Mutating a nanobody against a Rhodococcus carrier domain-containing protein

The target is a carrier domain-containing protein from Rhodococcus, possibly a single domain of it.

Target sequence: MQRSQFDSVLAALAPESVVAPDRPFSQSSIDSLGVVNILVAIEDAFGVEFDEQSLTAGMALSPDVLFDTVSNLAAA

Starting nanobody, numbered sequentially rather than by an antibody scheme: DVQLVESGGGLVQPGGSLRLSCAASESISSIRLIAWYRQGPGEQRELVAVILRSGRAFYADSVKGRFTISRDNAKNMVYLLMSNLRPEDTAVYYCNRLSGGPWGQGTQVTVSS

The predicted pose of the binder on its target:
């Protein structure tokens, strides 16, 4: 999975998060609805599916952690 | 495809309340994420609220504390209860799956004195 493709999806919805990839979404200006929207956009773009626990806990993720998570789901 | 049809819009005074309904053509129990969107005059459609299969809900900051999304799987209905309405809530409201699906006609909400 290419990081540049991931960053492109993220940039469309949360451009400030792309420049701070180690910061959890909870420490940025994006709200929890925005994070759910990001997670679903990534599901669509990369053919993965998050469970509800992951969707509800998305604010604790950073772009870096999310990328690793999605890369592992896509490899499975 | 599940068809989702919006209703319940109308003209209301600032501070008023409305409940929007979203009727599904098929069972919604399998739909993971259902959302309400709105589109104001000359604006792009924006996401307002999402409800998960479990009933867990998420809201835009602009409506948090004033709007409540709910789902009734037995009736194949999704609702948006809007309270303390403001002129900036004026929009056509749509329900849809969060990840695409056909758009309905929407239901107009107008908040004006």
């Amino acid at each position: 999975m290419q990081r540049s493709q991931f960053d492109s999806v993220l940039a469309a919805l949360a451009p400030e998060s792309v420049v701070a990839p180690d910061r959890p979404f909870s420490q940025s200006s994006i709200d929890s609805l925005g994070v759910v929207n990001i997670l679903v956009a990534i599901e669509d773009a990369f053919g993965v599916e998050f469970d509800e626990q992951s969707l509800t806990a998305g604010m604790a993720l950073s772009p870096d952690v999310l990328f690793d998570t999605v890369s592992n789901l896509a490899a499975a | 495809d599940v068809q989702l049809v919006e209703s319940g819009g109308g003209l209301v005074q600032p501070g008023g309340s409305l409940r929007l309904s979203c009727a599904a053509s098929e069972s919604i129990s399998s739909i993971r994420l259902i959302a309400w969107y709105r589109q104001g005059p000359g604006e792009q459609r924006e996401l307002v609220a999402v409800i998960l299969r479990s009933g867990r809900a998420f809201y835009a900051d602009s409506v948090k504390g004033r709007f409540t999304i709910s789902r009734d799987n037995a009736k194949n209905m999704v609702y948006l209860l809007m309270s303390n309405l403001r002129p900036e809530d004026t929009a056509v409201y749509y329900c849809n799956r969060l990840s695409g699906g056909p758009w309905g006609q929407g239901t107009q909400v107008t908040v004006s004195s």

The structures and binding effects here are model predictions, so experiments might show otherwise.

The first variant combines R32F in the binder's CDR1 with S99N in CDR3. Incorporating them is predicted to reduce affinity sharply. In the starting design, binder R32 forms a salt bridge with target E43, rests against target E49 and hydrogen-bonds to the backbone of target F50, while binder S99 only grazes target V40 and D44. The variant cannot be placed reliably on the target, and this pair alone does not separate the two effects. The starting nanobody remains the working design.

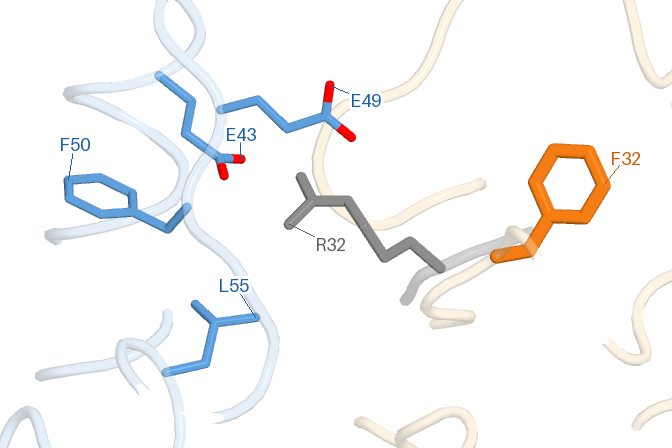
Binder R32F near target E43, E49, F50 and L55, with the old side chain gray, the new one orange and target residues blue. Only one of the repeated predictions is pictured each time, with dashes for its possible hydrogen bonds; only those that persist from model to model count as bonds in the text.

Next comes L33F in the binder's CDR1. With it in place, predicted binding rises. The leucine lies against target V40, and the phenylalanine keeps that contact while reaching target L55. The larger ring probably covers more of this hydrophobic, helical surface, outweighing the loss of binder S54's backbone hydrogen bond to target E52 and binder F58's contact with target S32. L33F enters the working design.

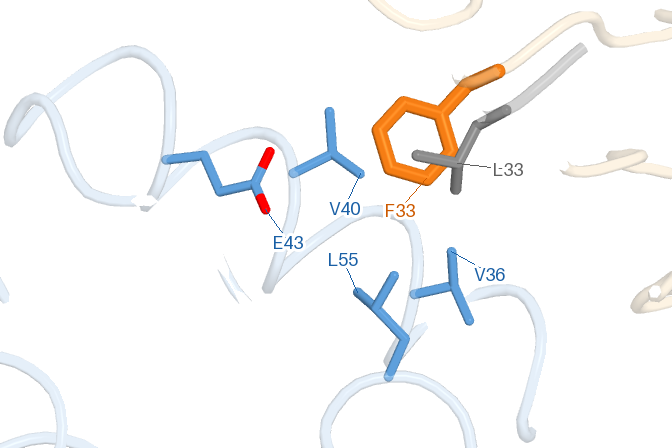
Binder L33F with target V36, V40, E43 and L55.

Against the working design, L98R in CDR3 is expected to lose heavily on binding. The leucine sits against target V40, whereas the arginine merely brushes target D44. Binder F33 also loses target L55, and binder D61 loses its packing and backbone hydrogen bond with target D31. The mutation seems to trade a useful nonpolar contact for a charge that finds no salt bridge, and it is dropped.

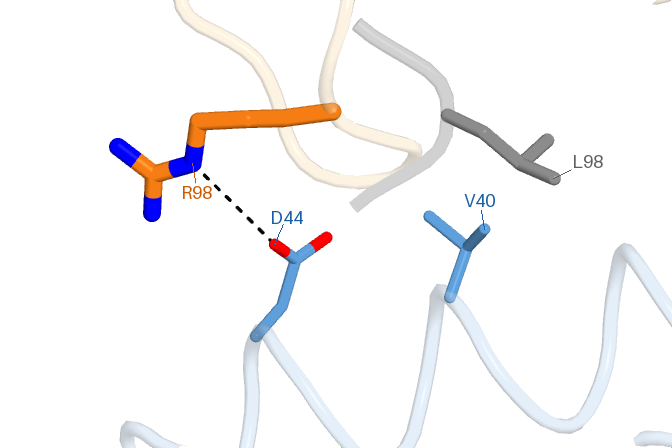
Binder L98R with target V40 and D44, the old binder overlaid on the new pose.

As a result of V50G in CDR2, predicted affinity toward the target is lost, though less drastically. The valine meets target L33, which glycine, having no side chain, scarcely reaches. Other contacts shift: binder R32 gains a salt bridge with target E49, binder F33 moves from target L55 to V36, binder L52 picks up target L55, and binder D61 loses its hold on target D31. The gains apparently cannot replace the missing packing, so V50 stays.

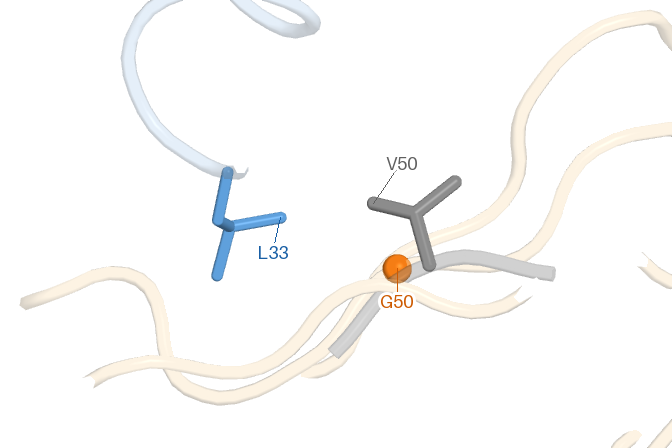
Binder V50G with target L33.

R32F alone in the binder gives what is modelled as a far poorer binder than the working design. No credible complex emerges. Phenylalanine can supply neither the salt bridge to target E43 nor a side-chain hydrogen bond to the backbone of target F50. R32F is therefore damaging without S99N, whose own effect remains unknown, and the arginine is retained.

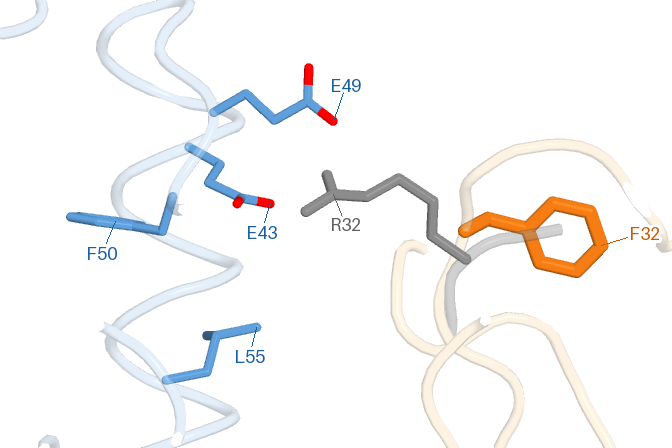
Binder R32F with target E43, E49, F50 and L55.

Consider Y59L in CDR2 together with S99P in CDR3: the pair improves predicted affinity for the target. Binder position 59 stays at the fringe, near target S32 and L33. At position 99, serine's hydrogen bond to target D44 gives way to proline packing against that residue. Binder R32 adds a salt bridge with target E49, and binder F33 adds contact with target E43. Proline may steady the loop, but neither mutation is tested alone to assign credit. Both are carried forward.

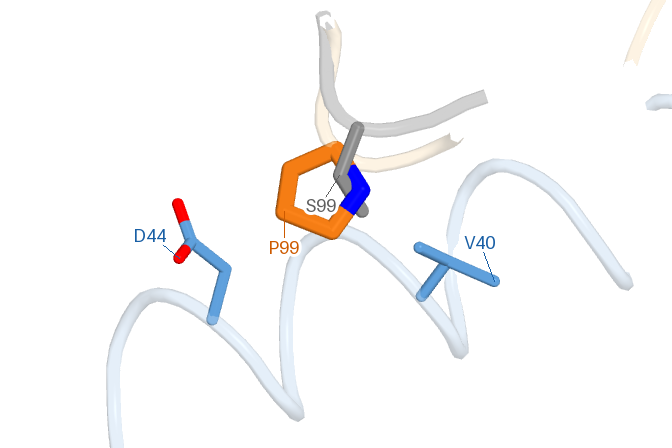
Binder S99P with target V40 and D44.

Incorporating R32E in CDR1 is predicted to reduce affinity greatly. The arginine now pairs with both target E43 and E49 and still bonds to the backbone of target F50. Glutamate would put a negative charge beside two acidic residues, a plausible reason why no dependable binding arrangement appears. The working design is unchanged.

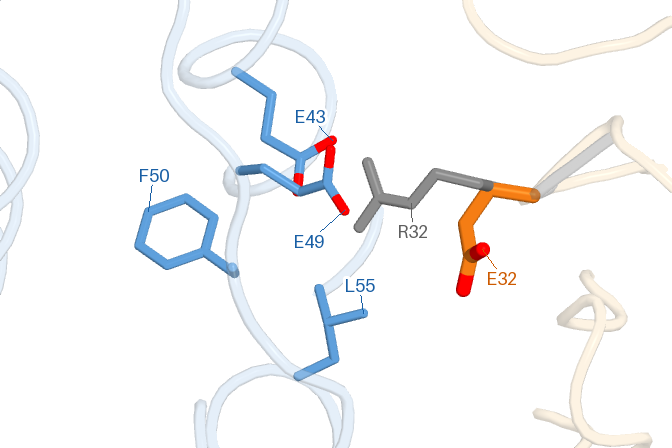
Binder R32E with target E43, E49, F50 and L55, the variant overlaid on the earlier design's pose.

With F33G in place in CDR1, computed binding falls steeply. The ring spans target V40, E43 and L55, while glycine holds no lasting contact. Binder R32 loses target E49 and binder P99 loses target D44, although binder R32 and F58 gain target L55 and S32, respectively. Removing the ring probably leaves the hydrophobic patch poorly covered, and F33 is kept.

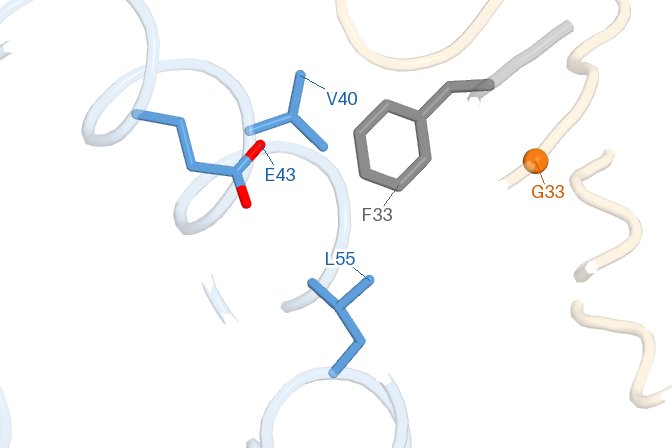
Binder F33G with target V40, E43 and L55.

Against the working design, R56V in CDR2 roughly ties on predicted binding. The arginine only skims target E52 and T56, and the valine settles against target E52. Such tolerance of a change in both size and charge suggests that this side chain contributes little here. The working design keeps R56.

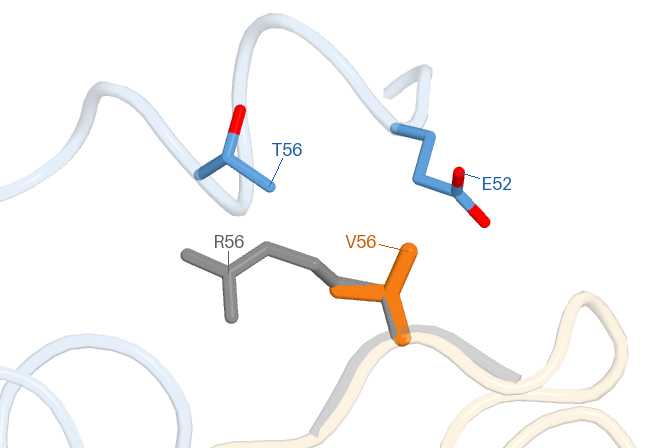
Binder R56V with target E52 and T56.

As a result of L52F in CDR2, the binder gains predicted affinity. Leucine contacts only target E52, whereas phenylalanine also reaches target V36 and L55. Binder F58 regains target S32, while binder F33 gives up target E43. As at binder position 33, an aromatic ring appears to cover nonpolar surface that leucine leaves open. L52F joins the working design.

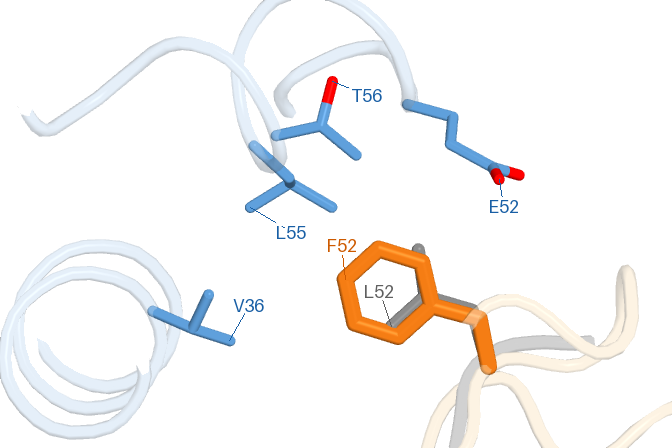
Binder L52F with target V36, E52, L55 and T56.

R32Q in CDR1 makes for a binder expected to be much poorer than the working design. The arginine's links to target E43, E49 and F50 disappear, and glutamine forms no persistent contact of its own. Since glutamine is neutral and can donate hydrogen bonds, polarity alone seems insufficient, and arginine's charge and reach probably both matter. R32 stays.

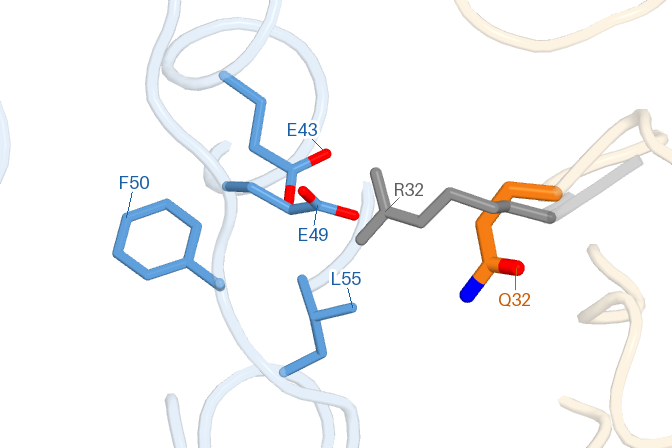
Binder R32Q with target E43, E49, F50 and L55.

Consider F52K in CDR2 with L98M in CDR3: together they greatly weaken predicted affinity. Lysine makes a salt bridge with target E52 but gives up the ring's packing, including that on target V36 and L55. Methionine keeps leucine's contact with target V40 but not N37. Binder S54 also loses its hydrogen bond to target E52, and binder F58 loses target S32 and L33. The new ion pair apparently cannot offset these losses, although each mutation's share is unknown. Neither is adopted.

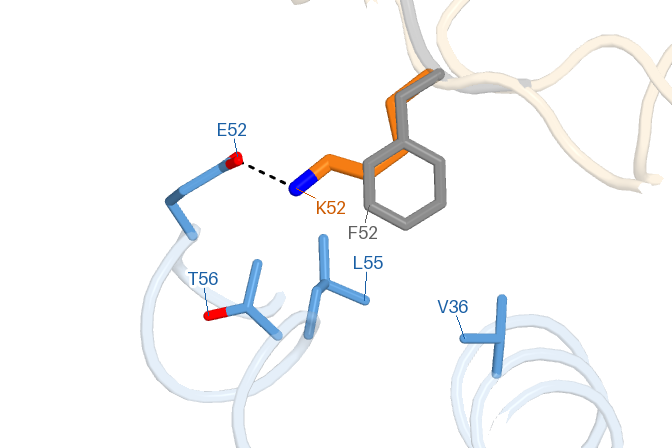
Binder F52K with target V36, E52, L55 and T56.

Incorporating F33P in CDR1 and F52V in CDR2 is expected to reduce affinity severely. Proline hardly reaches target V40 and valine retains only target E52, so the rings' contacts with target V36 and L55 vanish. Binder S54 gains a backbone hydrogen bond to target E52, while binder D61 loses one to target D31. Reduced hydrophobic coverage is a likely cause, without singling out either mutation. Both phenylalanines remain.

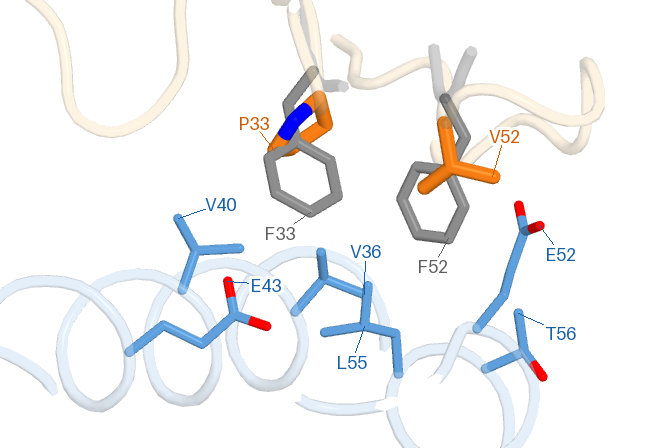
Binder F52V and F33P with target V36, V40, E43, E52, L55 and T56.

With R32E in CDR1 and R56F in CDR2 in place, modelled binding falls a long way. In the working design, binder R32 engages target E43, E49 and F50, and binder R56 now leans on target T56. The variant has no trustworthy bound structure. R32E has already proved damaging alone and could account for this, so we learn little about R56F. Both are set aside.

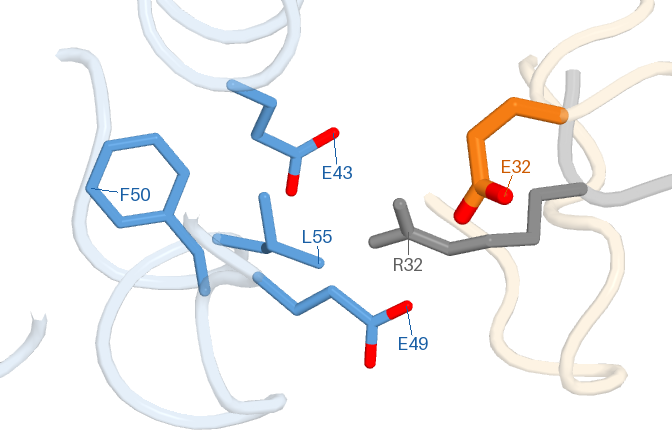
Binder R32E with target E43, E49, F50 and L55.

Against the working design, V50P in CDR2 is predicted to lose on binding by a wide margin. Valine rests on target L33, but the variant's placement is too uncertain for contacts to explain the loss. Proline restricts the backbone and lacks an amide hydrogen, so it may distort this strand. Together with V50G, this suggests a need for both a nonpolar side chain and a regular backbone. Valine is retained.

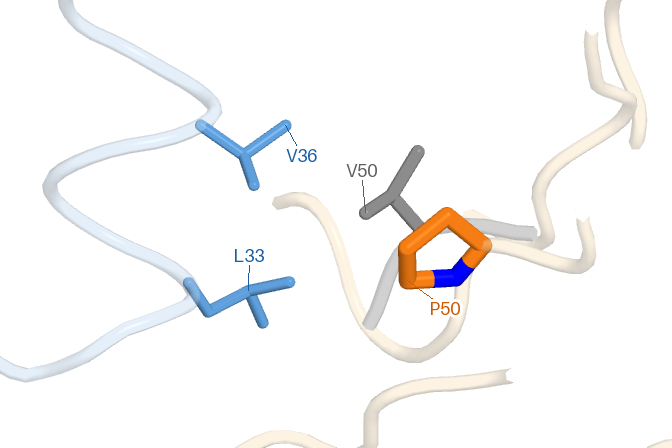
Binder V50P with target L33 and V36.

As a result of F33R in CDR1, much predicted affinity is lost. Arginine keeps the contact with target V40 and adds a salt bridge with target E43, but no longer covers target L55. Binder P99 gains target V40, and binder F58 loses target S32. This position seems to need hydrophobic bulk more than charge, even with an acidic partner nearby, so F33 stays.

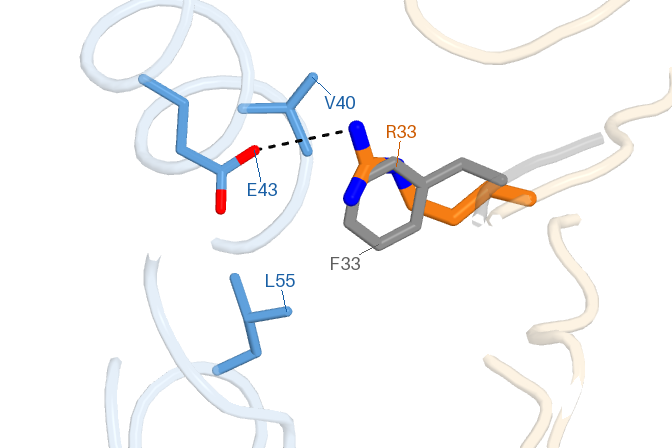
Binder F33R with target V40, E43 and L55.

The best design overall carries L33F, L52F, Y59L and S99P. It is predicted to bind far better than the starting nanobody, and its interface is modelled with confidence.

Final sequence: DVQLVESGGGLVQPGGSLRLSCAASESISSIRFIAWYRQGPGEQRELVAVIFRSGRAFLADSVKGRFTISRDNAKNMVYLLMSNLRPEDTAVYYCNRLPGGPWGQGTQVTVSS

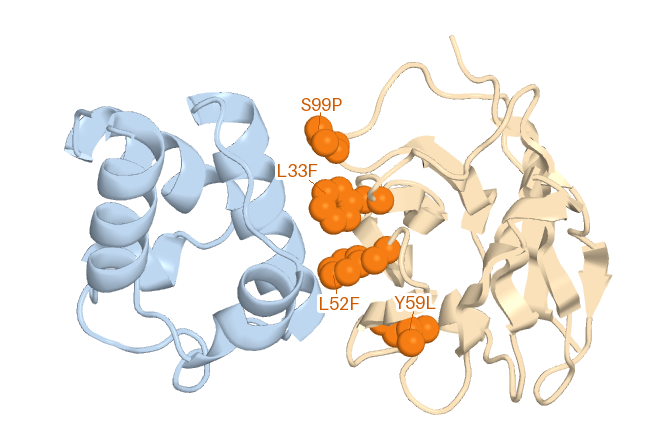
The whole final complex, with the target pale blue, the binder pale orange and side chains that differ from the start as orange spheres.

For this target, the predictions favor a charged anchor beside broad hydrophobic coverage. The anchor is arginine at binder position 32, facing target E43, E49 and the F50 backbone. Phenylalanines at binder positions 33 and 52 together cover target V36, V40 and L55, supported by binder V50 on target L33 and binder L98 on target N37 and V40. Binder L47, S54, F58 and D61 also make contacts but are untested. Binder L59 and P99 are favored as a pair, and position 56 tolerates valine.

The predictions argue against replacing binder R32 with a neutral or acidic residue, shrinking the rings, or putting glycine or proline at binder position 50. They also disfavor exchanging hydrophobic contacts for positive charges, even where the acidic target offers a new salt bridge.